# Reading a nanobody interface on a DUF3558 protein

The surface this nanobody covers is a patch of β-strands and neighbouring loops on a DUF3558 domain-containing protein from Pseudonocardiaceae. It mixes hydrophobic side chains with polar and charged ones. All structures here are predicted, and every verdict on binding is computed from them rather than measured.

Target: MNRIRMWLAVALAASALTGCAYSINGTPVPMAGGEAATSASTTSSSSGGAPKIAKQRTVAGVDPCKLLTADDLKPIGKLTKDPARKDDVIQESCQYVVDDGSAGGRSVVTALYQQYEQVRARQGKGHEEVVDGHSAWVYCDAGSGDMACTATIAVNKNRSVLVAMTTKTGVADQVLATMQPLMKAVLSRMPLA

Starting nanobody: QVQLQESGGGLVQPGGSLRLSCAASGDFSRFLSEGWYRQAPGHQRELVAVKDLFGYEAYTESVKGRFTISRDNARKMVYLQMNSLKPEDTAVYYCNAKMSKRRVSFGDEETYWGQGTQVTVSS

Predicted complex (target, then binder):
């Protein structure tokens, strides 16, 4: 005889937090800090459970420009200049410019990024992979004549680390395969929480 | 040289809607990030909405759920859809963008501002 386990899904109202609005004397800048003000109101149709997080890691004190080395990048090409922070384009980010012998080269970006679930909700055409026991939401978009792939790796309940690769040539599967060693390297350098 | 030009401002009743457009012209390949800012008389310019290269959107609290930023790289356009407008939304709205001449690298990015478009919400 059936015992009906009805789990009442309690829809928790998202807490309204004061936004991280940043005023500068008449000179607008991209929003600093990287944290979204509390996520926009979530619909009641949310699904997909919590991400896998084998070892909780912190983003505190992390420099995204130290998450990859020239040796990590060596299989795909040679750094053409020192890694550079790009906080004014993507908060808490670093760009690695790689000469792979192709026209236009490759750009690799690391970032201390937003909550995994927020990225998953935004990138509905992506899919989950698992990198060393951590959920990674993988998404590729072919726009403006290039291929851009992102992997958003959950590092704790509220934060992720983003690894992105943009190339002028190549297909999504090739780009993602090239990213796999970089995703592992980046995750391994996130400090334990 | 790159220029940003806003359009779509005007006078609207409370509860109404407007769609602001920001047309980019000049020699560049794509938006790297874009935003909308506003300034009311006697106030500092404030952020309204921002979108990064990978689609992360942030909004100031007073416009969440009412305003939506979007981009069209092929047409070189940035938009702000403004719904459920209130008198407190009255301001000059400015488009801001960081753009690159190279399609795969940030190394040549530059920041640009539009001249502004007036939005007035009054009965």
């Amino acid at each position: 005889m059936n015992r009906i386990r009805m789990w009442l899904a309690v829809a928790l109202a998202a807490s309204a937090l004061t936004g991280c609005a940043y005023s500068i004397n008449g000179t607008p800048v991209p929003m600093a800090g990287g944290e979204a003000a509390t996520s926009a109101s979530t619909t009641s149709s949310s699904s997909g459970g919590a991400p896998k997080i084998a070892k909780q890691r912190t983003v505190a004190g992390v420099d995204p420009c130290k998450l990859l080395t020239a040796d990590d990048l060596k299989p795909i090409g040679k750094l053409t200049k020192d890694p550079a922070r790009k906080d004014d384009v993507i908060q808490e980010s670093c760009q690695y410019v790689v000469d792979d012998g192709s026209a236009g080269g490759r750009s690799v970006v690391t970032a201390l990024y937003q909550q995994y679930e927020q990225v998953r909700a935004r990138q509905g055409k992506g899919h989950e992979e698992v990198v060393d026991g951590h959920s990674a939401w993988v998404y590729c978009d072919a726009g403006s004549g290039d291929m851009a792939c992102t992997a958003t790796i959950a590092v704790n309940k509220n934060r992720s680390v983003l690894v992105a690769m943009t190339t002028k040539t190549g297909v999504a599967d090739q780009v993602l395969a090239t990213m796999q060693p970089l995703m592992k390297a980046v995750l391994s350098r996130m400090p334990l929480a | 040289q790159v220029q940003l030009q806003e359009s779509g401002g005007g006078l609207v009743q409370p509860g109404g809607s407007l769609r602001l457009s920001c047309a980019a012209s000049g020699d560049f390949s794509r938006f790297l990030s874009e935003g909308w800012y506003r300034q009311a008389p006697g106030h500092q310019r404030e952020l309204v909405a921002v979108k990064d290269l990978f689609g992360y959107e942030a909004y100031t609290e007073s416009v969440k759920g009412r305003f939506t930023i979007s981009r069209d790289n092929a047409r070189k356009m940035v938009y702000l859809q403004m719904n459920s407008l209130k008198p407190e939304d009255t301001a000059v709205y400015y488009c801001n963008a960081k753009m690159s001449k190279r399609r795969v690298s940030f190394g040549d990015e530059e920041t640009y501002w539009g001249q502004g478009t007036q939005v007035t919400v009054s009965s």

Residues are numbered sequentially along each chain, not by an antibody scheme. Mutations are always in the binder. Each mutant is made from, and compared with, the best design so far, initially the starting nanobody.

## CDR2 and its neighbours

Binder L32 grazes target V89, D52 lies against target I90 and hydrogen-bonds to Y113, and K98 rests on target D88 and V89. What does L32->V/D52->N/K98->R do to predicted affinity?

Result: It lowers it. No reliable pose emerges, so contacts cannot explain the loss, although all three mutations are conservative.

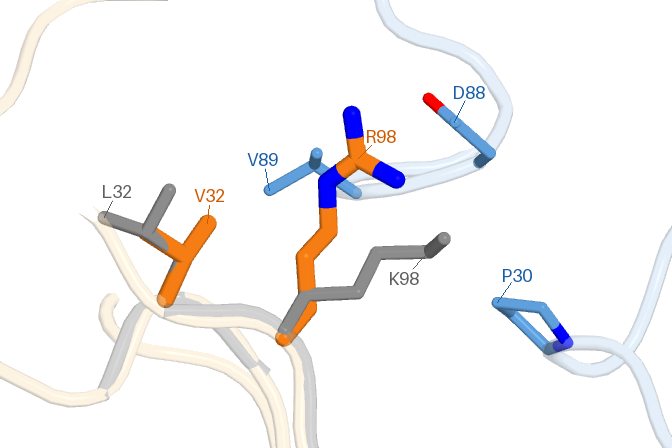
K98->R and L32->V near target D88 and V89, with old side chains gray, new ones orange and target residues blue. Only one of the repeated predictions is pictured each time, with dashes for its possible hydrogen bonds; some don't hold up in repeat predictions, and the text doesn't count them.

Binder F54 nestles among target I90, T150, L162 and A164, with a backbone hydrogen bond to R122. Binder Y56 lies on target Y113 and Q114, and G107 brushes target K86 and Q95. Does F54->G/Y56->P/G107->P leave predicted binding intact?

Result: No, it impairs it severely, and the binder cannot be placed with confidence. Glycine probably leaves the hydrophobic patch uncovered, while prolines may distort both loops.

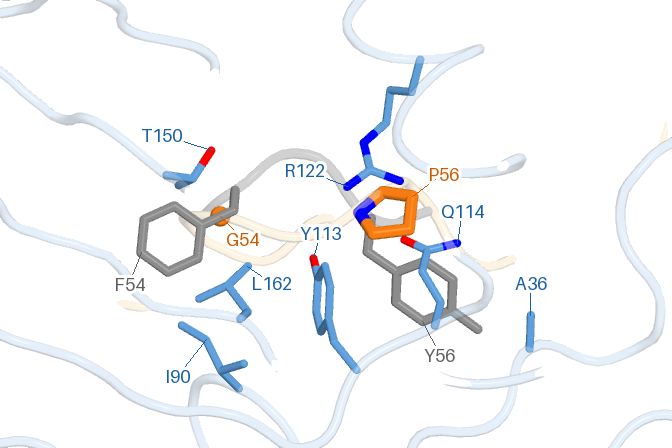
F54->G and Y56->P beside target I90, Y113 and L162.

Binder S105, like G107, only skims target Q95, while F54 covers the patch around target L162. Assume F54->N/S105->A/G107->I is introduced: is binding predicted to drop?

Result: Yes, steeply, with no dependable pose. Small, polar asparagine seems a poor match for that patch, but the other mutations may contribute.

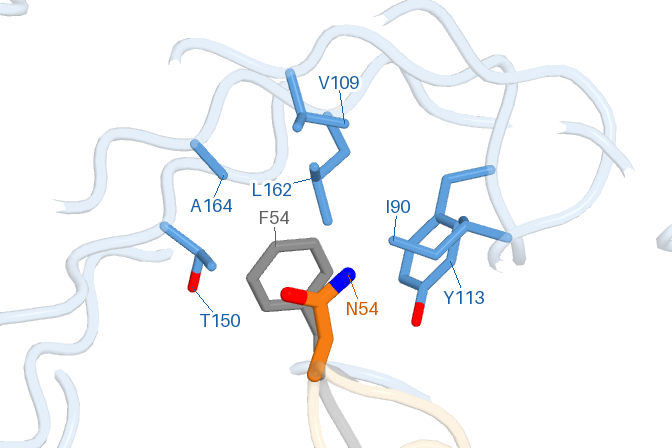
F54->N among target I90, T150, L162 and A164.

Binder G55 just reaches target R122, Y56 contacts target Y113 and Q114, and G107 skims target K86 and Q95. Does G55->Y/Y56->L/G107->L weaken the modelled interaction?

Result: Yes, greatly. The pose is uncertain, though two large side chains in place of glycines could crowd the interface.

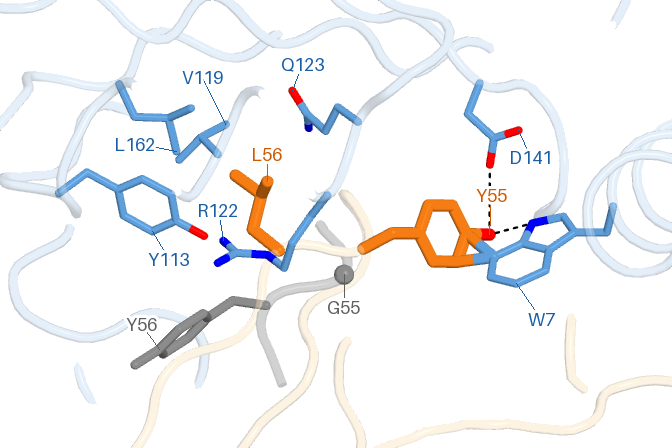
Y56->L and G55->Y near target Y113 and R122.

Binder S33 lightly touches target D88 and V89, V50 has no lasting contact, and G55 borders target R122. Would you expect S33->P/V50->Y/G55->Y to improve, impair or maintain binding?

Result: It likely impairs it badly, and no convincing complex forms. Residues with little target contact may still shape the binding loops.

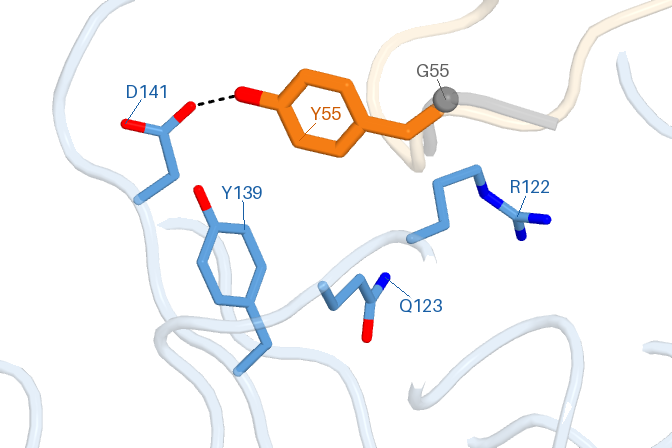
G55->Y near target R122 and Q123.

Binder D52 and Y56 both meet target Y113, and S105 brushes target Q95. What does D52->Y/Y56->F/S105->N do to predicted affinity?

Result: It lowers it sharply, leaving no trustworthy pose. A bulky ring at 52 plausibly disrupts the aspartate's hydrogen bond, though that mutation is not isolated.

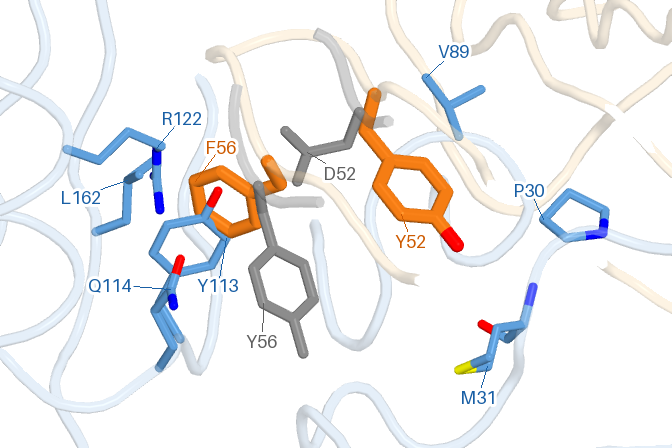
Y56->F and D52->Y near target V89, Y113 and Q114.

Binder L32 grazes target V89, Y56 rests on target Y113 and Q114, and G107 edges target K86 and Q95. Does L32->F/Y56->F/G107->S leave predicted binding intact?

Result: No, it impairs it. The drop is smaller than for the previous mutant, which shares Y56->F, but without a reliable pose its cause is unclear.

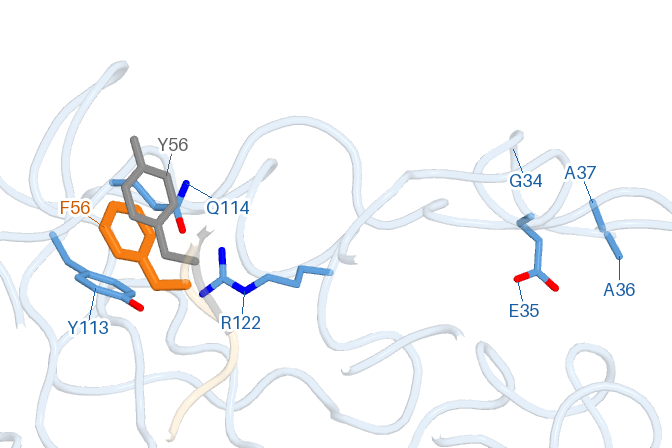
Y56->F beside target Y113, Q114 and R122.

The rings of binder F54 and Y56 cover target I90, L162, Y113 and their neighbours. If F54->H/Y56->D is introduced, is binding predicted to drop?

Result: Yes, a long way, and the pose is unresolved. Both replacements are more polar, which probably suits this largely hydrophobic stretch poorly.

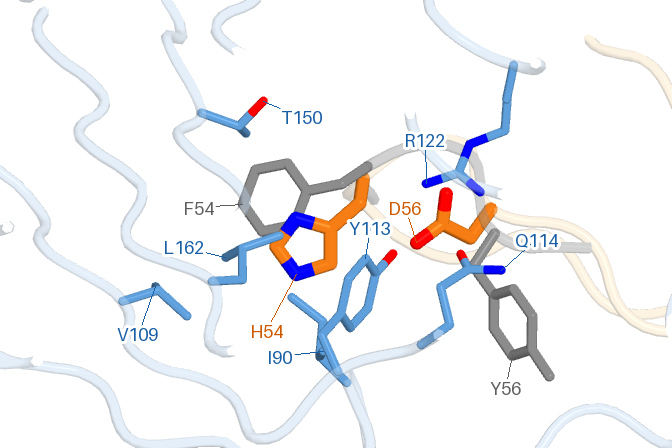
F54->H and Y56->D near target I90, Y113 and L162.

## Contacts across the three loops

Binder D52 hydrogen-bonds to target Y113, G55 grazes target R122, and F106 sits against target K86, I90, Q95 and V109. Does D52->N/G55->K/F106->K weaken the modelled interaction?

Result: Yes, drastically, with no credible pose. Removing an acid and adding two lysines near target R122 and K86 may cause repulsion.

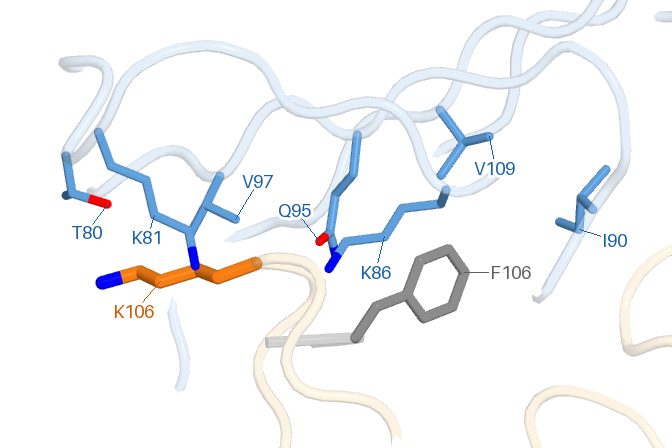
F106->K among target K86, I90, Q95 and V109.

Binder F54 occupies the target's L162 patch, V104 lies along target T166, T167 and K168, and E109 forms a salt bridge with target K86. Is F54->N/V104->I/E109->Y expected to improve, impair or maintain binding?

Result: It likely impairs it heavily, and the binder finds no settled position. Losing both a hydrophobic ring and a charge pair could account for this.

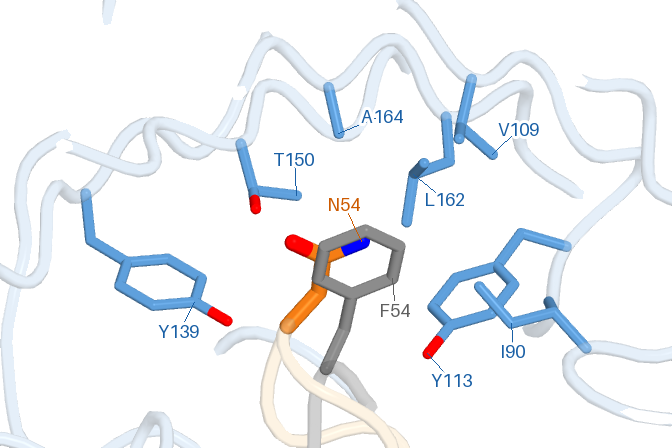
F54->N near target I90, T150 and L162.

Binder L32 and G55 make only glancing contact, with target V89 and R122 respectively. What does L32->R/G55->Y do to predicted affinity?

Result: It lowers it, again without a dependable pose. All three mutants carrying G55->Y lose ground, suggesting that bulk is unwelcome there, although it never appears alone.

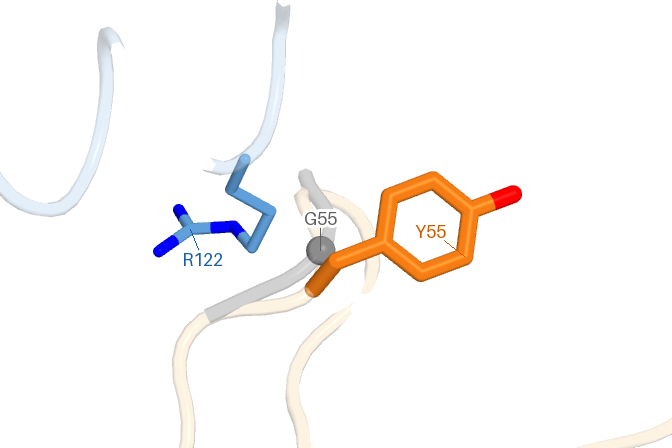
G55->Y beside target R122.

Binder G55 borders target R122, and V104 contacts target T166, T167 and K168. Does G55->D/V104->I leave predicted binding intact?

Result: Yes, essentially untouched. In a shifted pose, binder D55 makes a backbone hydrogen bond with target R122, and I104 moves onto target S107. Position 55 thus seems to tolerate a small acid. With no clear gain, the starting nanobody remains the best design so far.

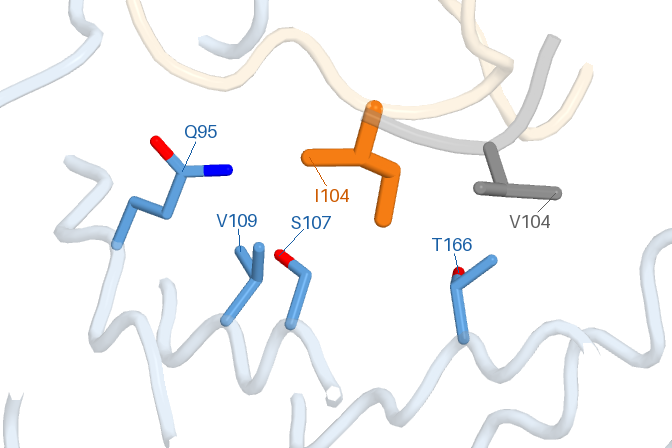
V104->I near target Q95, S107 and T166.

Binder S29 has no stable target contact, and R103 only brushes target S144, D146 and T166. Assume S29->Y/R103->A is introduced: is binding predicted to drop?

Result: No, it is predicted to rise, and both mutations are carried forward. Binder Y29 hydrogen-bonds to the backbone of target S144 and leans on D146, while A103 meets target K168. As the pose shifts, binder L53 gains contact with target I90 and F106 loses it. Tyrosine's reach may help, as may removing a positive charge near target K168.

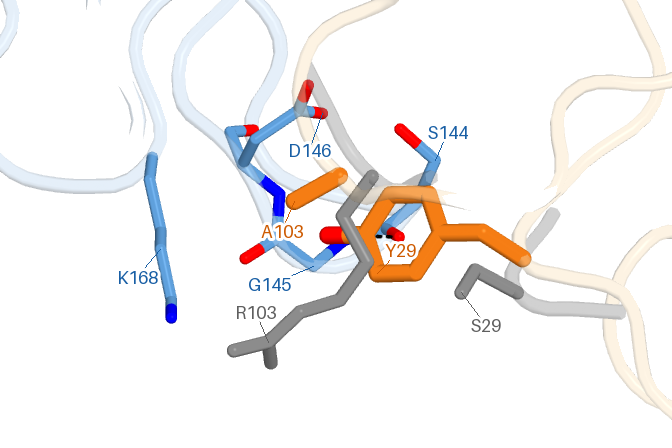
R103->A and S29->Y near target S144, D146 and K168.

Binder Y29 now engages target S144 and D146, while F54 still covers the target's L162 patch. Does Y29->D/F54->W weaken the modelled interaction?

Result: Yes, it weakens it, and the pose is different. Binder W54 keeps the phenylalanine's contacts and adds target Y113, but D29 has no lasting partner. Aspartate may be too short, or repelled by target D146, though the larger ring could share the blame.

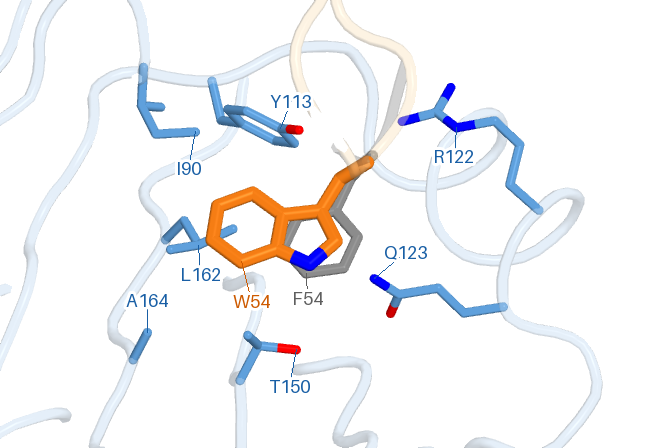
F54->W among target I90, Y113, L162 and A164.

Binder Y56 lies on target Y113 and Q114, and S105 makes a backbone hydrogen bond with target Q95. Binder F106 makes another with target K81 and touches target V97 and G104. Would you expect Y56->M/S105->N/F106->L to improve, impair or maintain binding?

Result: It likely improves it greatly, and this becomes the best design so far. Binder M56 and N105 keep their predecessors' contacts, and L106 keeps target K81 and V97. The pose shifts: binder E109 now also presses against target K86, while Y29 comes off target D146 and L53 off target I90. Slimmer hydrophobic side chains may let the loops settle better, but the contacts hardly explain so large a gain, and no single mutation can be credited.

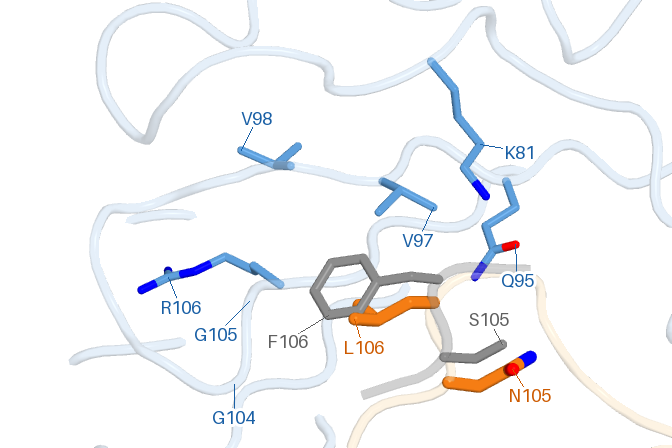
F106->L and S105->N near target K81, Q95 and V97.

Binder Y29 hydrogen-bonds to the backbone of target S144 and G145, F54 covers the target's L162 patch, and K98 rests on target D88 and V89. What does Y29->W/F54->P/K98->E do to predicted affinity?

Result: It lowers it enormously, with no reliable pose. The mutant gives up a hydroxyl and the aromatic ring at 54, and puts an acid near target D88, any of which could hurt.

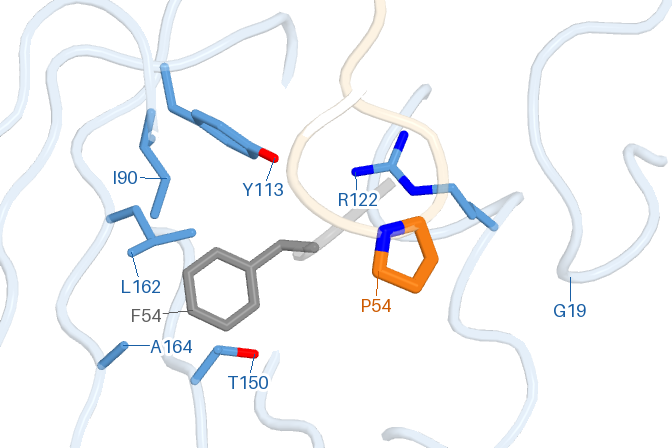
F54->P near target I90, T150 and L162.

## CDR3 and the edge of CDR2

Binder A58 grazes target Q91, and V104 lies against target R106, T166, T167 and K168. Binder E109 touches target V89 and forms a salt bridge with target K86. Does A58->T/V104->I/E109->Y leave predicted binding intact?

Result: No, it impairs it. The pose shifts, with binder T58 hydrogen-bonding to target Q91, I104 making backbone hydrogen bonds with target Q95 and S107, and L106 reaching target K86. These gains apparently cannot offset the losses: the salt bridge, the backbone bonds of binder N105 and L106, and the contact of binder S33 with target V89.

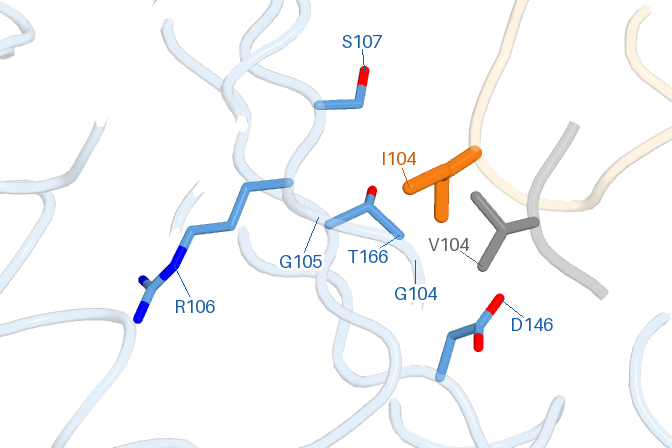
V104->I near target R106, S107 and T166.

Binder A58 again starts at the fringe of target Q91, and V104 against target R106 and T166 to K168. If A58->T/V104->I is introduced with E109 retained, is binding predicted to drop?

Result: Yes, it drops, so E109->Y is not needed for a loss. In the shifted pose, binder T58 only skims target Q91, I104 trades target R106 for G104 and S107, and L53 regains target I90. Isoleucine may nudge CDR3 out of place, but it was tolerated alongside G55->D earlier, so the cause remains uncertain.

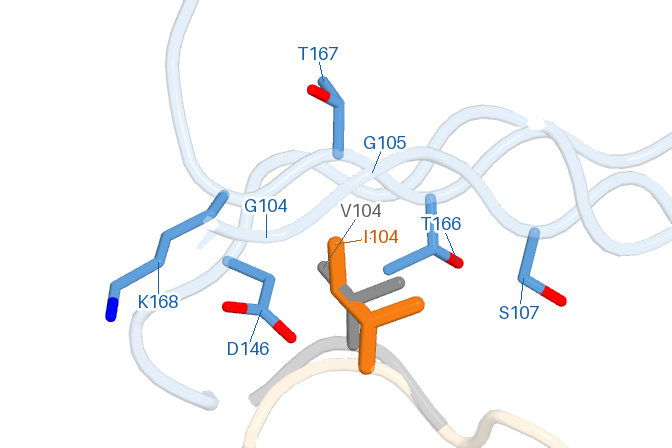
V104->I near target S107, T166, T167 and K168.

## The whole interface

The best design overall carries S29->Y/Y56->M/R103->A/S105->N/F106->L. It is predicted to bind far better than the starting nanobody, with a confidently modelled interface.

Final nanobody: QVQLQESGGGLVQPGGSLRLSCAASGDFYRFLSEGWYRQAPGHQRELVAVKDLFGMEAYTESVKGRFTISRDNARKMVYLQMNSLKPEDTAVYYCNAKMSKRAVNLGDEETYWGQGTQVTVSS

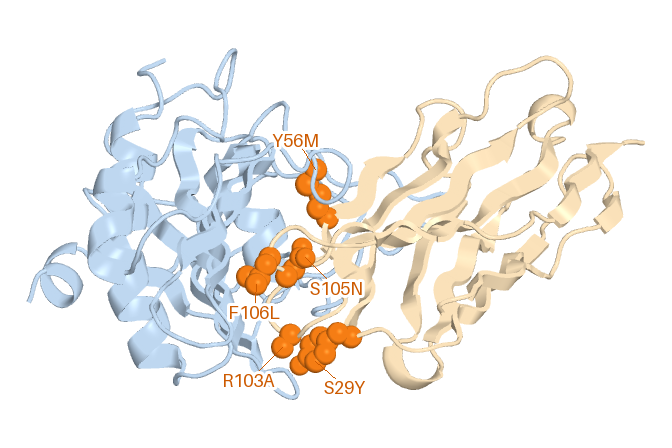
The final complex, with the target pale blue, the binder pale orange and side chains that differ from the start as orange spheres.

In CDR2, the predictions favor phenylalanine at binder position 54, covering target I90, T150, L162 and A164. They favor flanking it with aspartate at 52, hydrogen-bonded to target Y113, and methionine at 56, against target Y113 and Q114.

In CDR3, they favor compact side chains: alanine at 103, valine at 104 along target T166 to K168, and leucine at 106 on target V97. Binder N105, L106 and G107 hold target Q95 and K81 through backbone hydrogen bonds. Charges are best kept complementary, with binder K98 by target D88 and binder E109 paired with target K86.

In CDR1, they favor tyrosine at 29, reaching the backbone of target S144 and G145. Binder R30 forms a salt bridge with target D146, and binder L32 and S33 rest on target V89.

Since every mutant combines mutations, the warnings are inferences. The predictions argue against small or polar residues at 54, tyrosine or lysine at 55, replacing glycine at 107, prolines in the contact loops, and charges placed beside like charges on the target.